Mutating a minibinder against a Burkholderiales NIPSNAP protein

The starting design was a helical minibinder of 88 residues that had no well-defined position on its target, a NIPSNAP protein from Burkholderiales. All structures and binding effects described here were computed, and none was measured.

Target sequence: MAIYELRTYSVVVGKMGEVTELYKSLGWPALAKHPQKLVGYFTGDIGAINEIIHLWKFDDDADRRSFWNGVFGDDQFMAFAKQLRPLLKHQENKLMLAAPWGPHP

Starting binder: MKNRYELIRYIKKYVDDKNLKKFVDSLVDFFDDFLSKHVSTLGAGTEEYIYELMSKIRKAKTVKELIKVINDYKDVVNEALEKDGFDQ

Folding the sequences together gives this model.
């Protein structure tokens, strides 16, 4: 059964530009090396504007754990993560299943 | 072992250059098993730090480096040991 993971990163006020450049220069190049499980990346527009929001889809729990073990074991990605973490105020992860109604990705 | 001090005491007494690799593999397996058992109740930060810890443990080339990693990640190490215990 497919598992969805929504990650919401709250960015320290005034740091969205720096976080954006860090994702463009280091984060995405490192993530792009790994199997494609990403549904999409989004940034906050209205409301909680200092946020990076991203949704992932995995085949099952084993697929999810294999993916994150690979990502967080990758030296290139960890170099990015080390620079990113001080710029984040809060991080929330939510594991989800597709609702039994309507479309889903 | 039920906390990081017991773990470090064991490492200092029984782990050397000859058995470091085998010990590291066993410790990584413990943290991987901990993740498998507890993922539904772990905080998001805890899971990420455990993956990072496992990577750094795998890369430790000396007993001193291994102990440093264990101390750098003390909160997640203690949580895992207190909950599941690590046996040798």
């Amino acid at each position: 059964m497919a598992i969805y993971e929504l990650r919401t990163y709250s960015v320290v006020v005034g740091k969205m530009g720096e976080v954006t450049e860090l994702y463009k220069s280091l984060g995405w190049p490192a993530l792009a090396k790994h199997p494609q499980k990403l549904v999409g990346y989004f940034t906050g527009d209205i409301g909680a504007i200092n946020e990076i929001i991203h949704l992932w889809k995995f085949d099952d729990d084993a697929d999810r754990r294999s993916f994150w073990n690979g990502v967080f074991g990758d030296d290139q990605f960890m170099a990015f993560a080390k620079q990113l973490r001080p710029l984040l105020k809060h991080q929330e992860n939510k594991l989800m299943l597709a609702a039994p109604w309507g479309p889903h990705p | 072992m039920k906390n990081r001090y017991e773990l470090i005491r064991y490492i200092k007494k029984y782990v050397d250059d000859k058995n470091l690799k085998k010990f590291v593999d066993s410790l990584v397996d413990f943290f991987d098993d901990f993740l498998s058992k507890h993922v539904s109740t772990l905080g998001a930060g805890t899971e990420e730090y455990i993956y990072e810890l496992m990577s750094k443990i795998r890369k430790a080339k000396t007993v001193k480096e291994l102990i440093k990693v264990i101390n750098d990640y003390k909160d997640v190490v203690n949580e895992a040991l207190e909950k599941d215990g690590f046996d040798q």

Each design was made by mutating the best binder so far, called the template.

1. Glu47→Gln/Glu52→Gln/Arg58→Thr scored below the starting design. All three mutations removed charges from binder helix 3, but neither version could be placed reliably on the target, so no contacts explain the loss.

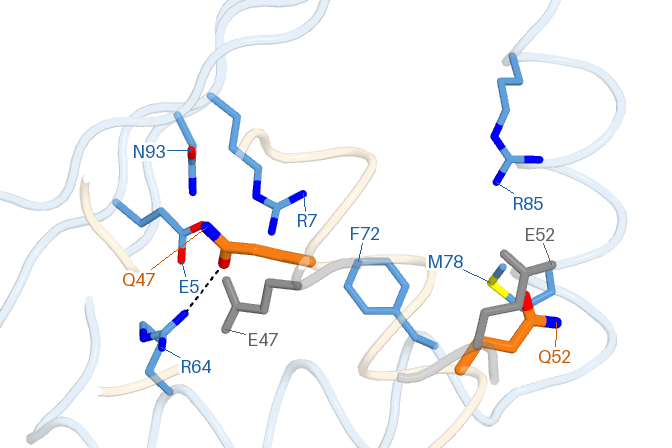
Glu47→Gln and Glu52→Gln near target Glu5, Arg64, Met78 and Arg85, with old side chains gray, new ones orange and target residues blue. Dashes in these pictures mark polar contacts in a single prediction; the discussion ignores those that don't recur across predictions.

2. Ala44→Leu left predicted binding essentially unchanged. With a larger hydrophobic side chain on helix 3, the binder's position remained uncertain, and the starting design stayed the template.

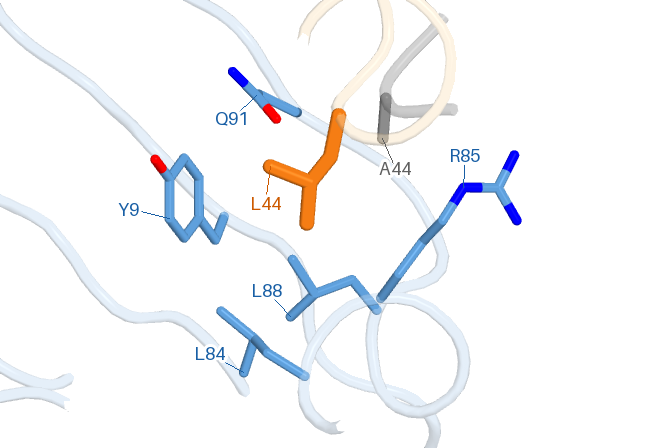
Ala44→Leu with target Tyr9, Leu84, Leu88 and Gln91, the old binder superimposed on the new pose.

3. Glu48→Asp/Tyr51→Phe/Lys56→Gln gave a predicted gain and became the template. The binder now settled with helix 3 against the target. Asp48 formed a salt bridge with target Arg7, hydrogen-bonded to Gln91 and rested against Phe72, while Phe51 nestled among target Arg65, Trp68, Asn69 and Phe72. Gln56 had no persistent partner. The shorter acid and the less polar ring plausibly fitted this surface better, though no mutation was tested alone.

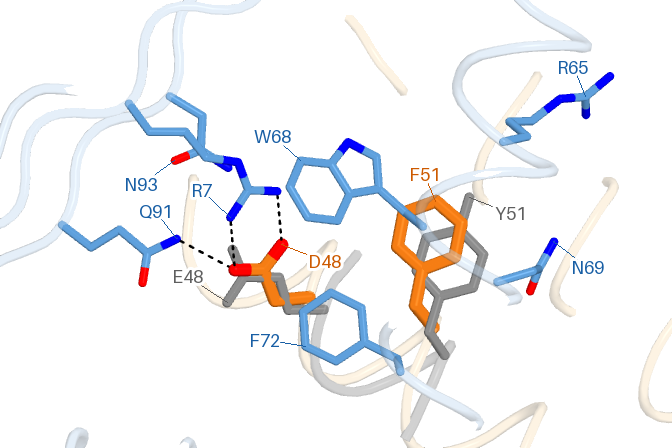
Glu48→Asp and Tyr51→Phe with target Arg7, Arg65, Trp68, Asn69, Phe72 and Gln91.

4. Ala44→Glu/Tyr49→Ala/Glu52→Asp was predicted to be severely damaging. In the template, Ala44 lay against target Gln91 and Tyr49 against target Arg85, while Glu52 paired with that arginine and touched Met78. The mutant had no defined placement. Removing the ring and shortening the acid may have loosened the hold on Arg85, and the new charge at 44 could have contributed.

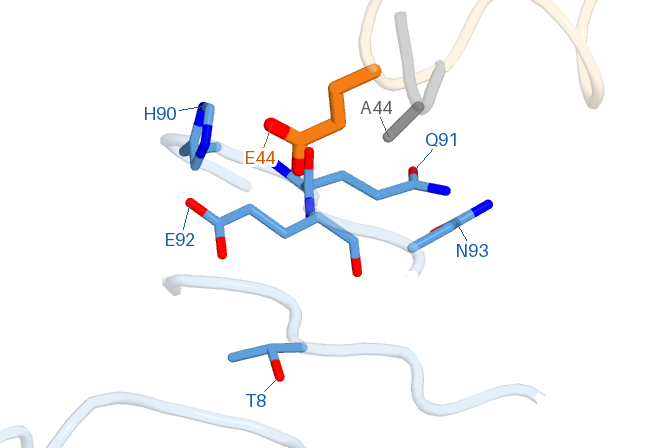
Ala44→Glu near target Gln91, Glu92 and Asn93, the variant superimposed on the earlier pose.

5. Ser36→Ala improved predicted binding and was kept. On helix 2, the serine had grazed target Arg65, and the alanine brushed both Arg65 and Asp61. Such faint contacts explain little; alanine's greater preference for helices may have mattered more.

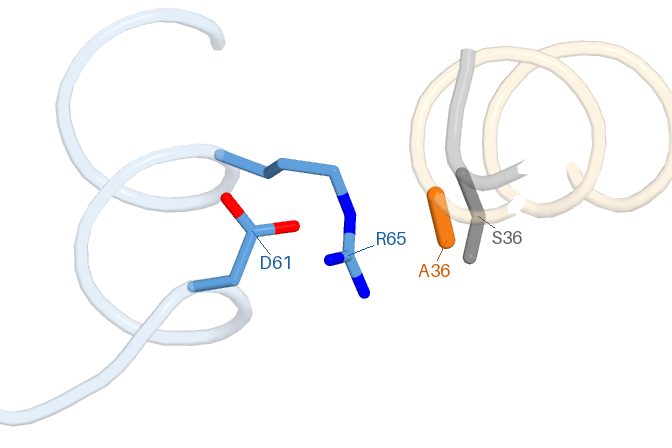
Ser36→Ala beside target Asp61 and Arg65.

6. Ser55→Gly/Glu82→Lys scored above the template and replaced it. Ser55, on helix 3, had skimmed target Phe72 and Gly73, and glycine kept only the light touch on Gly73. Position 82, on helix 4, had no lasting target contact either way. Binder Ala36 now packed against target Arg65, suggesting slightly closer seating, but the two mutations' effects cannot be separated.

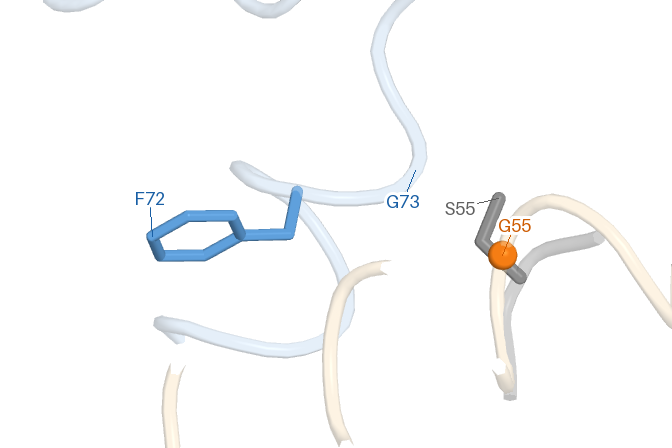
Ser55→Gly beside target Phe72 and Gly73.

7. Asp32→Glu/Asp48→Glu/Tyr49→Leu brought a large predicted loss. Asp32, on helix 2, had formed a salt bridge with target Arg65, as Asp48 had with Arg7, and Tyr49 had leaned on target Arg85. The mutant no longer docked convincingly. Both acids kept their charge, so their added length, the loss of the aromatic ring, or both were likely responsible.

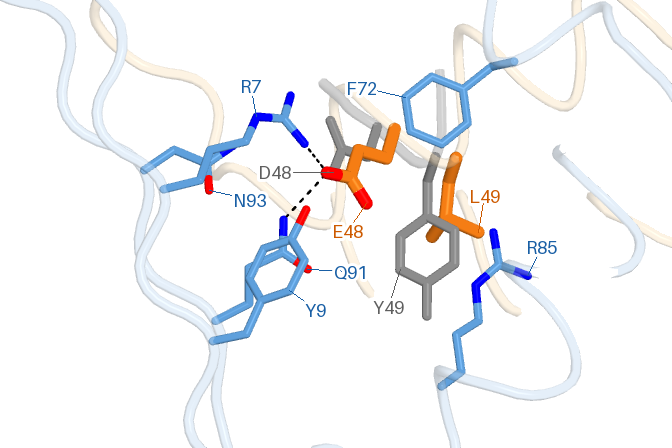
Asp48→Glu and Tyr49→Leu with target Arg7, Phe72, Arg85 and Gln91.

8. Arg58→Lys was predicted to be tolerated, with no clear gain, and was not kept. The arginine on helix 3 had hydrogen-bonded to target Asn69, which lysine only just reached. That bond seemed dispensable, at least with the positive charge retained.

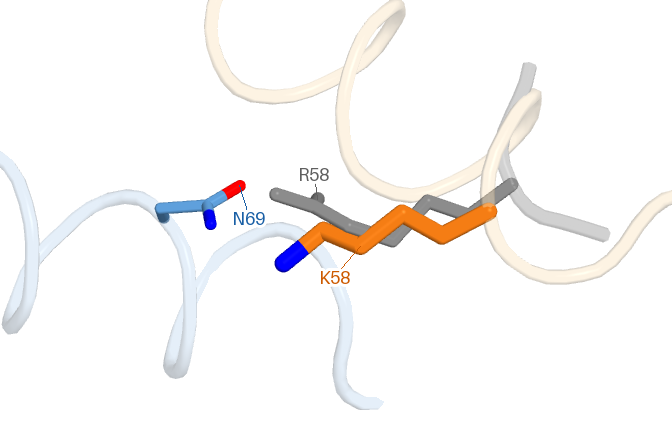
Arg58→Lys beside target Asn69.

9. Val39→Leu/Arg58→Lys scored about level with the template, which was retained. On helix 2, Val39 had lightly touched target Asp61, Arg64 and Leu95, and leucine packed more fully against Asp61 and Leu95. Lys58 again gave up the bond to target Asn69, and binder Leu35 replaced Ala36 against target Arg65. The contacts were rearranged without evident benefit.

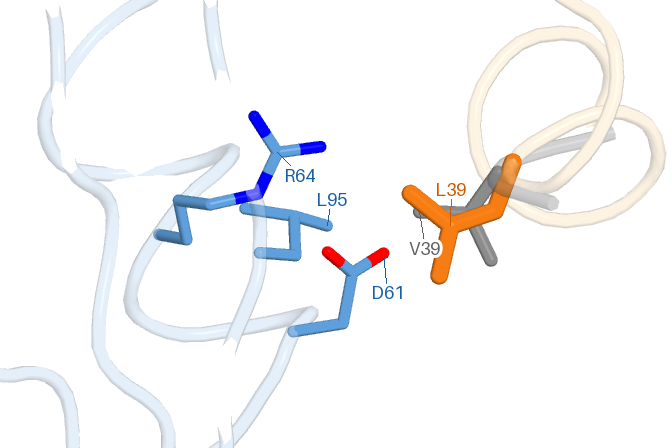
Val39→Leu with target Asp61, Arg64 and Leu95.

10. For Ala36→Phe/Tyr49→Glu/Lys59→Arg, the predicted effect was strongly negative. Lys59, on helix 3, had bonded to the backbone of target Gly73 and paired with Asp75, while Ala36 and Tyr49 had rested on target Arg65 and Arg85, respectively. No reliable binding mode remained. Crowding at 36, the missing ring at 49 or altered geometry at 59 could each have contributed.

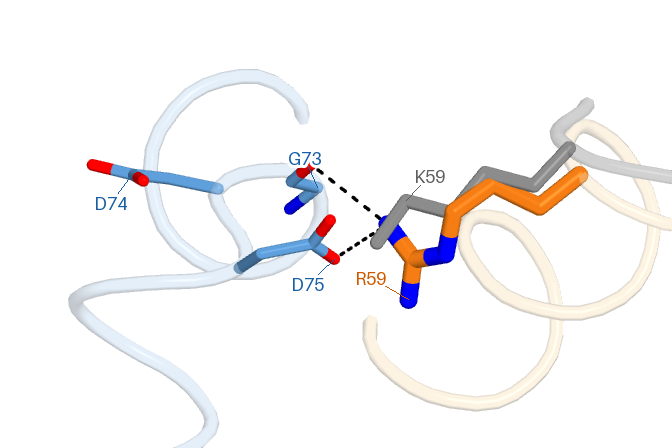
Lys59→Arg near target Gly73, Asp74 and Asp75.

11. Asp48→Glu/Phe51→Glu/Gly55→Glu sharply reduced predicted binding. The binder's placement became uncertain once Asp48, the partner of target Arg7, was lengthened and two acids were added nearby. A carboxylate would probably be a poor substitute for Phe51 against target Trp68 and Phe72, and Glu55 may have lacked room beside target Gly73.

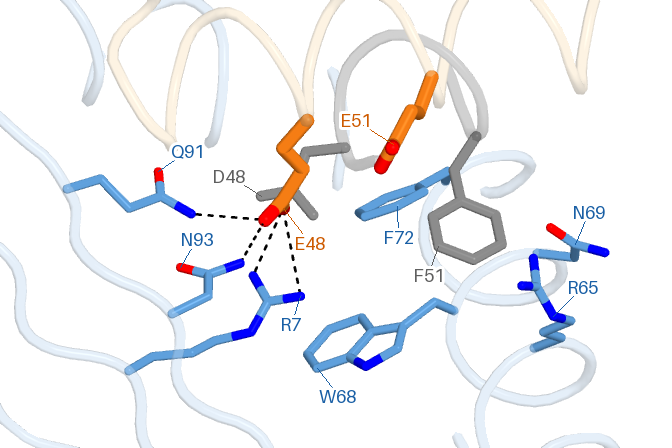
Asp48→Glu and Phe51→Glu with target Arg7, Arg65, Trp68, Phe72 and Gln91.

12. Tyr14→Asn was predicted to be neutral and was not carried forward. Neither side chain at this helix 1 position engaged the target consistently, which fits the lack of effect.

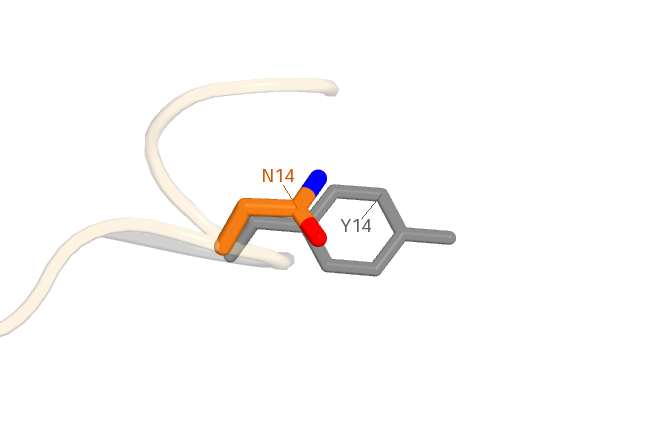
Tyr14→Asn, with no target residue near enough to draw.

13. Leu35→Trp/Asp48→Leu scored far below the template. The binder shifted, and Leu48 lay against target Met78, Ala81, Lys82 and Arg85 instead of Arg7, Phe72 and Gln91. On helix 2, Trp35 covered target Arg64, Arg65 and Trp68, where leucine had only grazed Arg65. Binder Asp33 gained a salt bridge to target Arg65, but Glu47 lost its bridge to Arg64. The new contacts apparently could not replace the original polar anchoring.

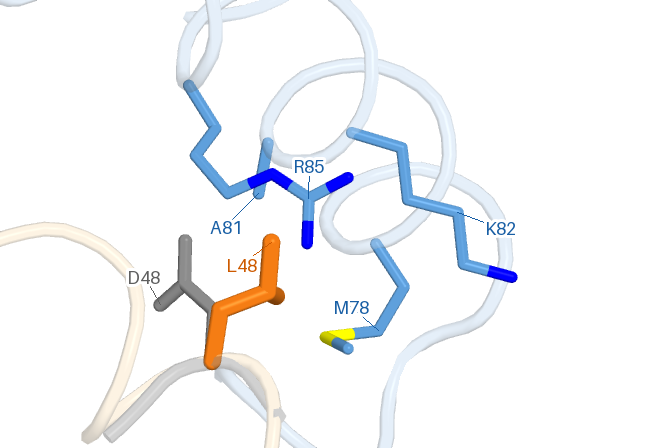
Asp48→Leu with target Met78, Ala81, Lys82 and Arg85, the old binder superimposed on the new pose.

14. Val39→His/Gly45→Asp/Asp48→Lys was predicted to be highly damaging. No dependable docking position survived. Lysine put a positive charge where Asp48 had paired with target Arg7, making repulsion a reasonable suspect. However, histidine also added bulk near target Leu95, and an acid replaced Gly45, which had made no regular target contact from helix 3.

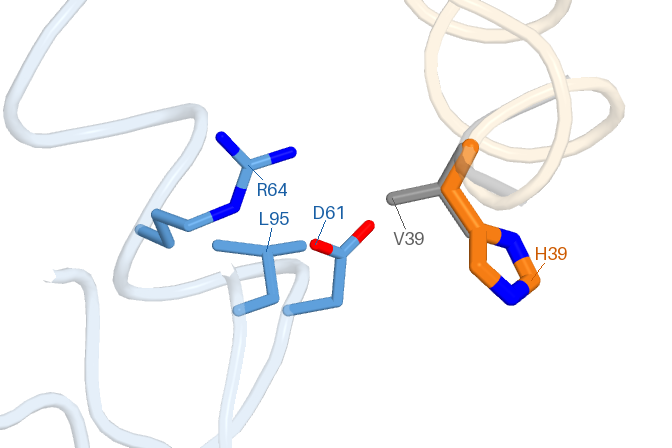
Val39→His near target Asp61, Arg64 and Leu95, the variant superimposed on the earlier pose.

15. Val28→Asn/Phe31→Leu/Val63→Ser was predicted to be advantageous and became the template. Positions 28 and 31 on helix 2 and 63 on helix 4 made no sustained target contact before or after. Binder Arg58 gained a hydrogen bond to the backbone of target Asn69. A small adjustment within the binder is possible, but the contacts do not establish the cause.

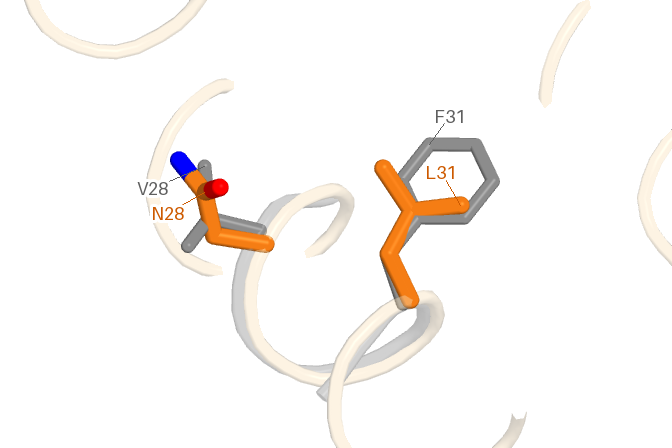
Val28→Asn and Phe31→Leu, with no target residue close enough to show.

16. Ala44→His/Glu52→Phe/Gln56→Tyr produced a large predicted loss. His44 met target Glu92, whereas alanine had fitted against Gln91 and Asn93. Phe52 packed with target Phe72, Met78 and Ala81 but gave up the salt bridge to Arg85. Tyr56 lay on target Met78, where glutamine had brushed Asp75. The aromatic packing seemingly did not compensate for the lost charge pair or the altered fit at 44.

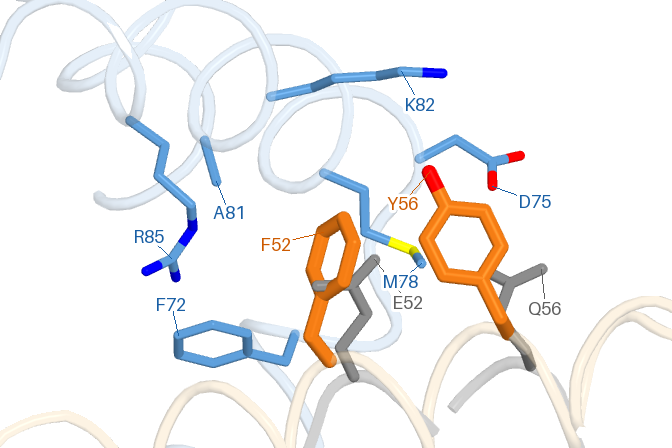
Glu52→Phe and Gln56→Tyr with target Phe72, Asp75, Met78, Ala81 and Arg85.

17. With Leu35→Phe/Val39→Ile/Arg58→Gln, predicted binding was greatly reduced. Phe35 pressed on target Arg64 and Arg65, and Ile39 on target Leu95, where the old side chains had made only glancing contacts. Gln58 lost the hydrogen bonds to target Asn69, binder Phe51 traded Asn69 for Arg64, and binder Ala36 stopped packing on Arg65. Extra bulk on helix 2 may have disturbed the seating, compounded by the change at 58.

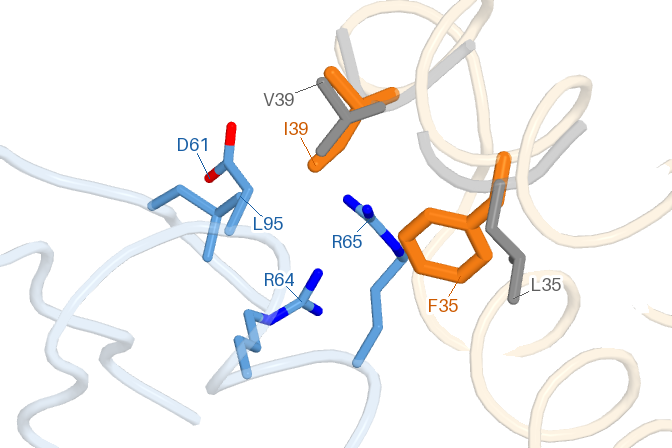
Val39→Ile and Leu35→Phe with target Asp61, Arg64, Arg65 and Leu95.

Design 15 was the best overall, combining the mutations of designs 3, 5, 6 and 15. It scored far above the start and had a confidently predicted interface.

Final binder: MKNRYELIRYIKKYVDDKNLKKFVDSLNDFLDDFLAKHVSTLGAGTEDYIFELMGQIRKAKTSKELIKVINDYKDVVNEALKKDGFDQ

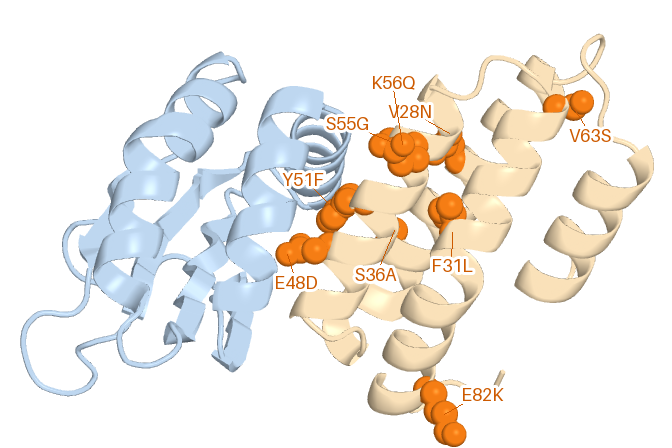
The final complex, with the target pale blue, the binder pale orange and side chains that differ from the start as orange spheres.

The predictions favor an interface carried by binder helix 3, with acids facing the target's arginines around an aromatic contact. At its center they favor a short acid, Asp48, for target Arg7 and Gln91, and a nonpolar ring, Phe51, against target Trp68 and Phe72. Binder Glu47 pairs with target Arg64 despite the nearby like charge of Glu5, while binder Glu52 and Tyr49 engage Arg85. Basic residues suit positions 58 and 59, facing target Asn69 and the Gly73–Asp75 stretch. Helix 2 supports these contacts with Asp32 and a small Ala36 at target Arg65, and binder Ala44 fits against target Gln91 and Asn93.

The predictions argue against replacing binder Asp48, Tyr49 or Glu52, putting a charge at 51, or placing a bulky aromatic at 35 or 36, although each warning comes from combined mutations. Added hydrophobic packing at the expense of polar contacts repeatedly scored worse, whereas changes away from the interface could still improve predicted binding.